Interviewer: The target is a CesD/SycD/LcrH family type III secretion system chaperone from Pandoraea: MIPSAAVDVARQQKGIEMRPEAPHSDPEDRAAFLHACARYDAGDHESAVTHLTALLRKRPLHLGALKLLGYALYEREAYALAASPLITAAMLDSEDPEPAYVAACCLIKTQDVELARSVLQAVAEISRRIPLHAEFGLRARQLLATL

The starting design is a 68-residue minibinder: MMSVEEFLEELEEDLGEDEREALKEAFESAKENGWPEDIIKYALKSFKELFFEEDGDEEFLKKYREEQ

Predicted complex (target, then binder):
């Protein structure tokens, strides 16, 4: 499983910030987030983790930072640490099942099987409602079958 | 078994207003999106520990570096 690239997460985040109802975002926070994205896509996951953790201390509900932190930790096989930011991102974003799916992979790796099953059932249900995400629904159901 | 609402009230007792609003926003979003209660409780507790407890981010980074 390879999570989305940071450029894709950044595109999603920019779309959120450009919505008419979106709160004004701090340009300093946007710059910090894009810097972390650049570190992530360059393969410097440790730098990305450090910068994203600092950003989240200031902006704990920053959706792109939650996703990217979780993905960076997943890439570093820090599964126990990745699950929390990923599930938080999943709870905040009704349109993207990827964070929850990656979180479930993490929970399986840490042998939290009952929690992973609950998360995968939620992914499958969300993906059923949104045809664009049918692939994650299939992945979730296939992974559930192995538990 | 404690309801998610009761659980949230306990989690936010030692938090400031901005932190309480953040937890409530996450909770309301999760309920709206149909997440199971056991997942909501896990997420809220973990999120508070990581970002709202003193030195939570420093302890997080310490564990990360030790795992590498």
């Amino acid at each position: 499983m390879i999570p989305s690239a940071a450029v894709d997460v950044a595109r999603q985040q920019k779309g959120i910030e450009m919505r008419p109802e979106a709160p004004h975002s701090d340009p300093e926070d946007r710059a910090a987030f894009l810097h972390a994205c650049a570190r992530y896509d360059a393969g410097d996951h440790e730098s990305a983790v450090t910068h994203l953790t600092a950003l989240l201390r200031k902006r704990p509900l920053h959706l792109g930072a939650l996703k990217l932190l979780g993905y960076a930790l997943y890439e570093r096989e820090a599964y126990a640490l990745a699950a929390s930011p990923l599930i938080t991102a999943a709870m905040l974003d009704s349109e993207d099942p990827e964070p929850a799916y990656v979180a479930a992979c993490c929970l399986i790796k840490t042998q939290d099987v009952e929690l992973a099953r609950s998360v995968l059932q939620a992914v499958a249900e969300i993906s059923r409602r949104i045809p664009l995400h049918a692939e994650f629904g299939l992945r979730a159901r296939q992974l559930l079958a192995t538990l | 078994m404690m309801s998610v609402e009761e659980f949230l009230e306990e989690l936010e007792e030692d938090l400031g207003e901005d932190e309480r609003e953040a937890l409530k926003e996450a909770f309301e979003s999760a309920k709206e999106n149909g997440w199971p209660e056991d997942i909501i409780k896990y997420a809220l507790k973990s999120f508070k520990e990581l970002f709202f407890e003193e030195d939570g981010d420093e302890e997080f980074l310490k564990k990360y570096r030790e795992e590498q």

Where does it sit?

Designer: Binder helix 2 lies by target L61 and M91, and the following loop reaches target V119 and A122. Helix 3 spans the target from S118 to L56, while helix 4 meets target R57, L73, R76 and L81. Every structure and outcome here is predicted, and none is measured.

Interviewer: What about mutating the binder from F to Y at position 60 and R to E at 65?

Designer: F60 rests against target L69, L73 and L81; R65 grazes target E46 and T50. Predicted affinity falls. Y60 hydrogen-bonds to the target's L81 backbone but loses L69, so a hydroxyl may suit this leucine patch poorly.

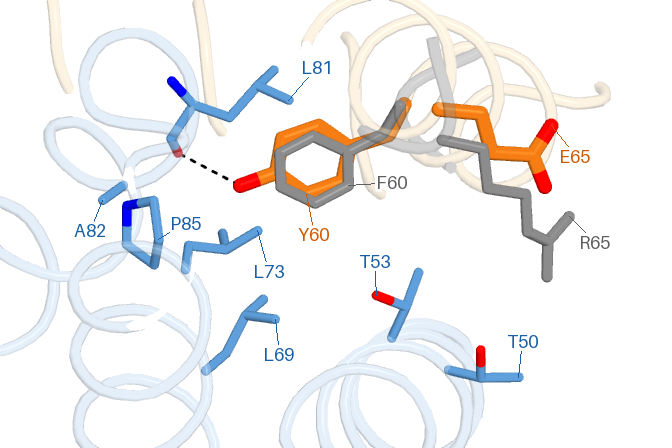
F to Y at position 60 and R to E at 65, with old side chains gray, new ones orange, and target residues, including L69, L73 and L81, blue. Only one of the repeated predictions is pictured each time, with dashes for its possible hydrogen bonds; the text follows the consensus of the predictions, so the two can differ.

Interviewer: And Y to Q at position 64, with E to K at 67?

Designer: Y64 contacts target E46, V49, L73, R76 and A78; E67 meets target L81. The design scores below the start, still our baseline. Q64 keeps only target V49 and R76, and K67 lets go of target L81. Glutamine probably cannot replace the ring's broad surface.

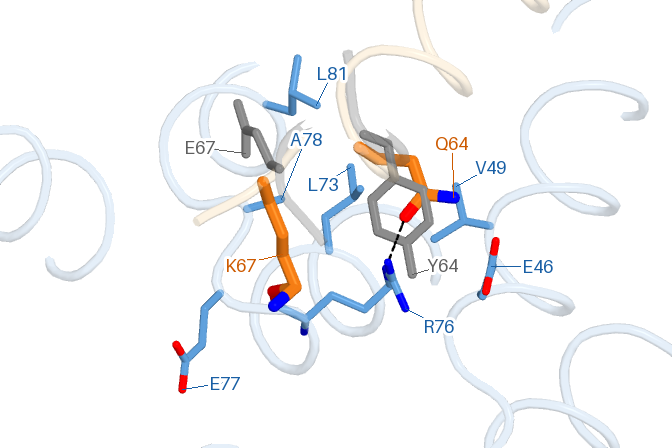
Y to Q at position 64 and E to K at 67, near target V49, R76 and L81.

Interviewer: A to P at position 43, with E to R at 54?

Designer: A43 touches target M91, while loop residue E54 has no stable partner. Predicted binding is weaker. P43 shifts to target I87 and T88, and R54 skims target R57. Proline lacks a backbone amide hydrogen and may distort helix 3.

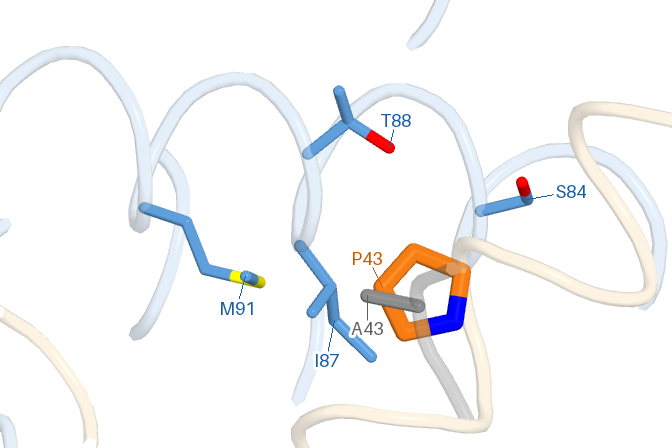
A to P at position 43, near target I87, T88 and M91.

Interviewer: How about D to N at position 38 and D to Q at 57?

Designer: D38 hydrogen-bonds to target S118; D57 forms a salt bridge with target R57. Predicted affinity rises, making this the baseline. N38 keeps its bond. Q57 still lies against target R57 and bonds to the target's T53 backbone, while binder S46 gains a bond to target S84. Glutamine's longer reach may help, though neither mutation is isolated.

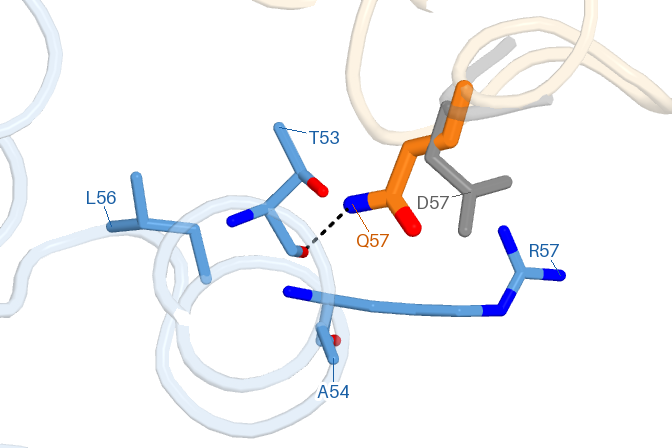
D to Q at position 57, near target T53 and R57.

Interviewer: W to L at position 35, with L to Y at 61?

Designer: W35 nestles among target A90, M91, A100 and A122; binder L61 brushes target V49 and T53. This scores far below the baseline. L35 retains only target M91, and Y61 bonds to target T50. Leucine probably leaves the nonpolar pocket underfilled.

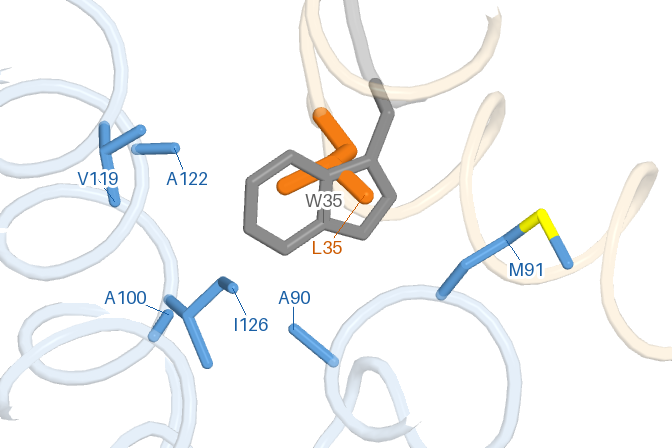
W to L at position 35, near target A90, M91 and A122.

Interviewer: Take A to K at position 26, S to D at 29, P to N at 36 and F to Y at 51.

Designer: A26 grazes target L61, M91 and L92. S29 bonds to the target's M91 backbone and touches its L92, P36 has no lasting contact, and F51 meets target L56. The set is predicted to impair binding. The other new side chains gain contacts, but D29 loses both partners. Charges beside this nonpolar patch may be costly.

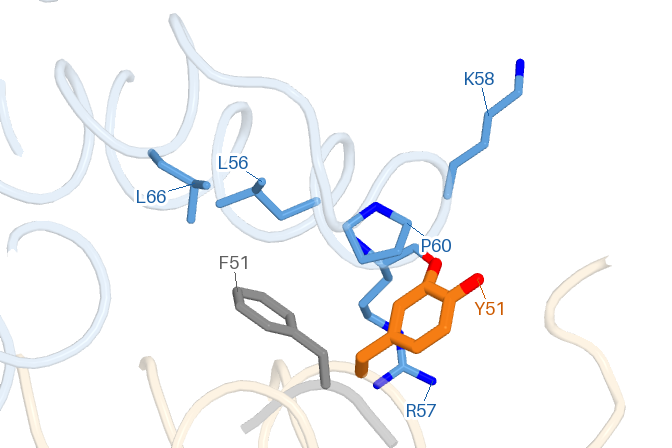
F to Y at position 51, near target L56, R57 and P60.

Interviewer: S to G at position 46, with Y to L at 64?

Designer: S46 bonds to target S84, and Y64 fills its site by target V49 and R76. The design is inferior by the score. G46 loses the bond, and L64 gains target L81 but gives up target E46, V49 and A78. Either loss could matter, as could glycine loosening the helix.

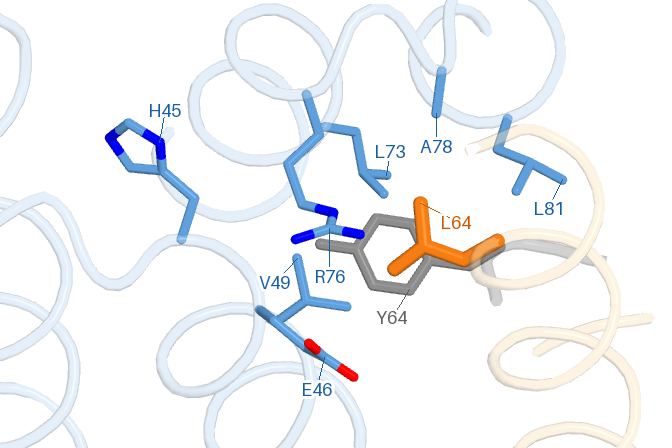
Y to L at position 64, near target L73, R76 and L81.

Interviewer: What about Q to E at position 57 and Q to R at 68?

Designer: Q57 bonds to the target's T53 backbone, and Q68 to both backbone and side chain of target R76. Predicted affinity falls. E57 forms a salt bridge with target R57, but R68 loses its bonds and puts positive charge beside target R76. That repulsion may outweigh the bridge.

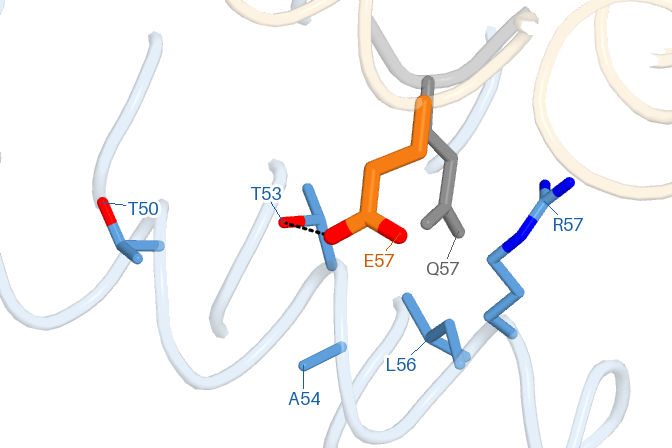
Q to E at position 57, near target T53 and R57.

Interviewer: A to V at position 26, with I to V at 39?

Designer: A26 lightly touches target L61, M91 and L92; I39 sits on target S118 and V119. Predicted binding is stronger, and both mutations join the baseline. V26 remains peripheral, V39 adds target I87, M91 and L115, and binder Y42 bonds to the target's S84 backbone. The smaller residue at 39 may let helix 3 settle closer.

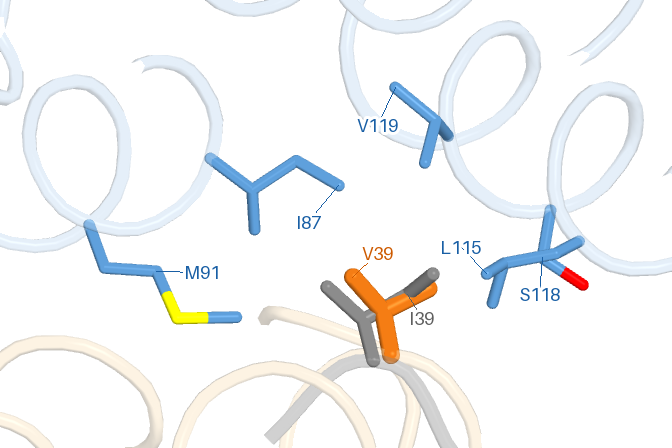
I to V at position 39, near target I87, M91 and V119.

Interviewer: And W to L at position 35, with L to F at 61?

Designer: W35's pocket now includes target V119 and I126; binder L61 contacts target T53. Predicted affinity falls sharply. F61 reaches target V49 and T50, while L35 again holds only target M91. Losing tryptophan is the likely cause, although both L35 designs also enlarge position 61.

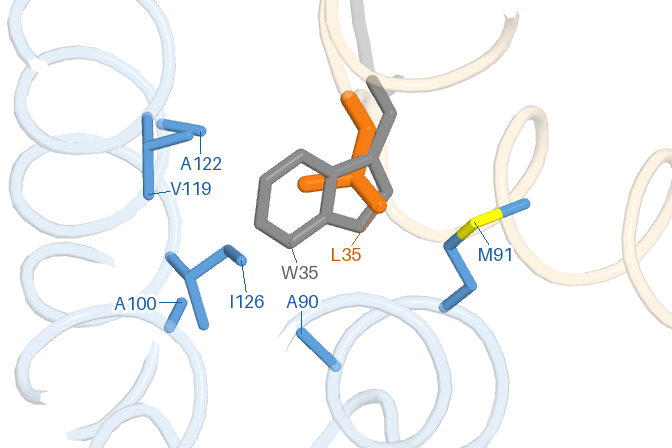
W to L at position 35, near target M91, V119 and I126.

Interviewer: E to K at position 25, with F to V at 47?

Designer: E25 leans on target L61, and F47 on target P60, L61 and T88. The design scores about level, so the baseline stays. K25 keeps its contact, while V47 retains only target T88. The contacts don't explain why that loss is tolerated.

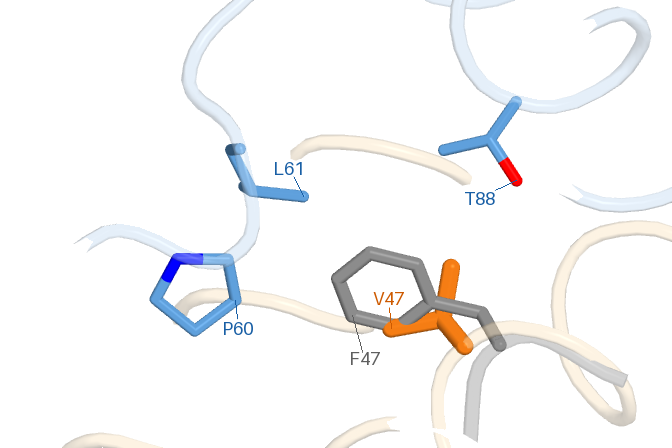
F to V at position 47, near target P60, L61 and T88.

Interviewer: How about F to R at position 51 and Y to L at 64?

Designer: F51 covers target L56, P60 and L66; Y64 still occupies its site beside target R76. The pair is predicted to impair binding greatly. R51 loses target L66, and L64 loses target E46, R76 and A78. Placing charge on a nonpolar patch probably compounds the loss of tyrosine.

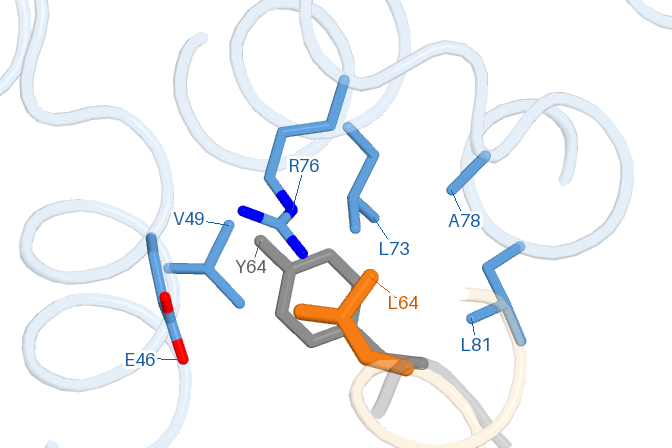
Y to L at position 64, near target V49, L73 and R76.

Interviewer: Take E to K at position 25, S to A at 29, P to A at 36 and K to R at 63.

Designer: E25, P36 and K63 touch target L61, S118 and L81, respectively; S29 bonds to the target's M91 backbone. This scores above the baseline and replaces it. K25 and R63 keep those partners, while both alanines make only faint contact. The contacts don't account for the gain, though alanine at 29 might stabilize helix 2.

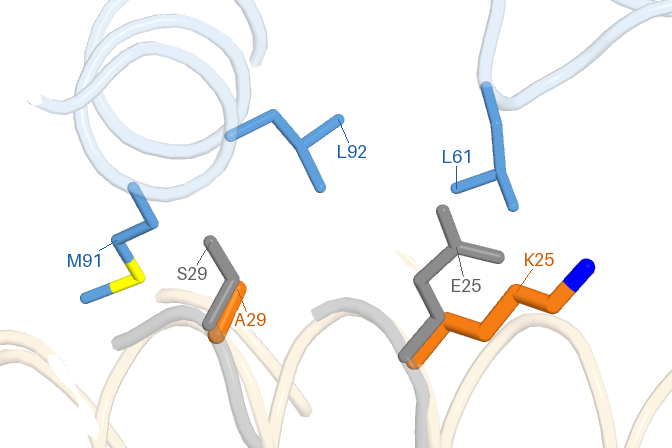
E to K at position 25 and S to A at 29, near target L61, M91 and L92.

Interviewer: A to V at position 30, with Y to I at 42?

Designer: A30 meets target M91. Y42 lies across target A83, S84, I87 and L115, bonding to the S84 backbone. Predicted binding is much weaker. V30 keeps its partner, but I42 holds only target L115. Isoleucine probably lacks the needed reach, and it has no hydroxyl.

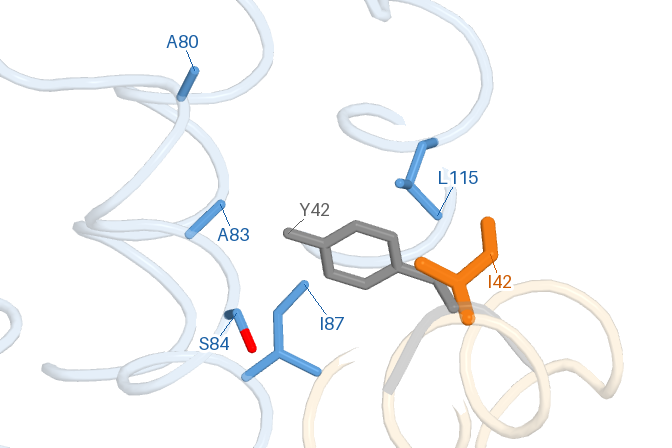
Y to I at position 42, near target S84, I87 and L115.

Interviewer: And N to M at position 33, with V to D at 39?

Designer: N33 skims target M91 and S94; V39 sits among target I87, M91, S118 and V119. The design is far inferior by the score. M33 gains contacts, but D39 has only a hydrogen bond to target S118. Stripping water from a carboxylate in this largely nonpolar site is probably expensive.

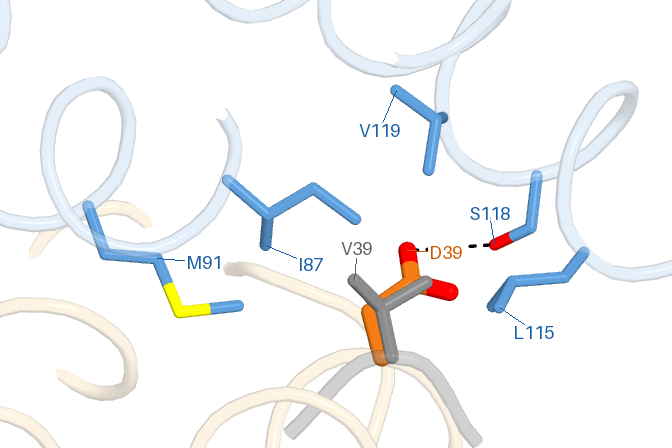
V to D at position 39, near target I87, M91 and S118.

Interviewer: N to G at position 33, with N to R at 38?

Designer: N33 has those same faint contacts; N38 touches target L115 and bonds to target S118. Predicted affinity is essentially unchanged, and the baseline stands. G33 has no steady partner, while R38 preserves the packing and the bond, which may explain the tolerance.

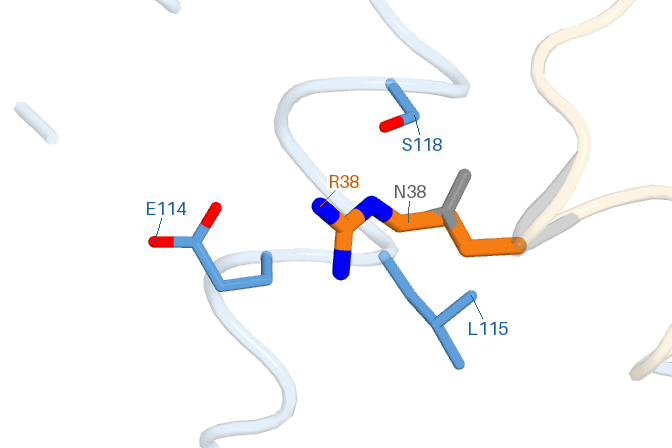
N to R at position 38, near target L115 and S118.

Interviewer: Which design is best overall?

Designer: It carries K25, V26, A29, A36, N38, V39, Q57 and R63, scores far above the start, and has a confidently predicted interface: MMSVEEFLEELEEDLGEDEREALKKVFEAAKENGWAENVIKYALKSFKELFFEEDGQEEFLKRYREEQ

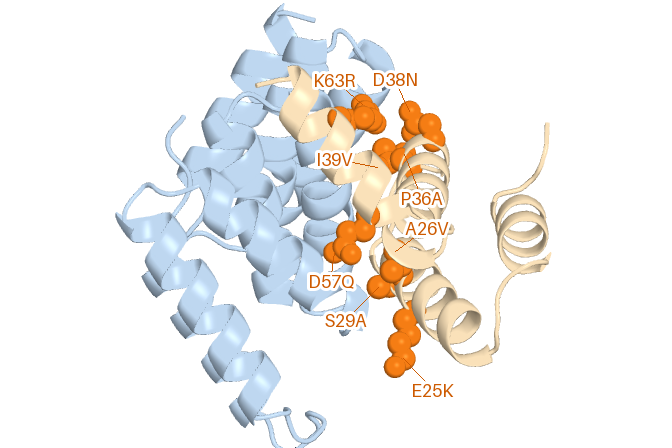
The final complex, with the target pale blue, the binder pale orange, and side chains that differ from the start as orange spheres.

Interviewer: What does this target want from a binder?

Designer: Mutations come in groups, so individual roles are inferred. The predictions favor aromatic binder residues on broad, mostly nonpolar patches: W35 by target M91 and A122, Y42 by target S84 and I87, F51 by target L56, F60 by target L73 and L81, and Y64 by target V49 and R76. They also favor a compact hydrophobic residue at binder position 39 and neutral hydrogen-bonding side chains at 46, 57 and 68. Positions 25, 33, 38 and 47 appear more forgiving. The predictions argue against shrinking 35, 42 or 64, putting charge at 39 or 51, setting a positive residue against target R76, and introducing proline or glycine into helix 3.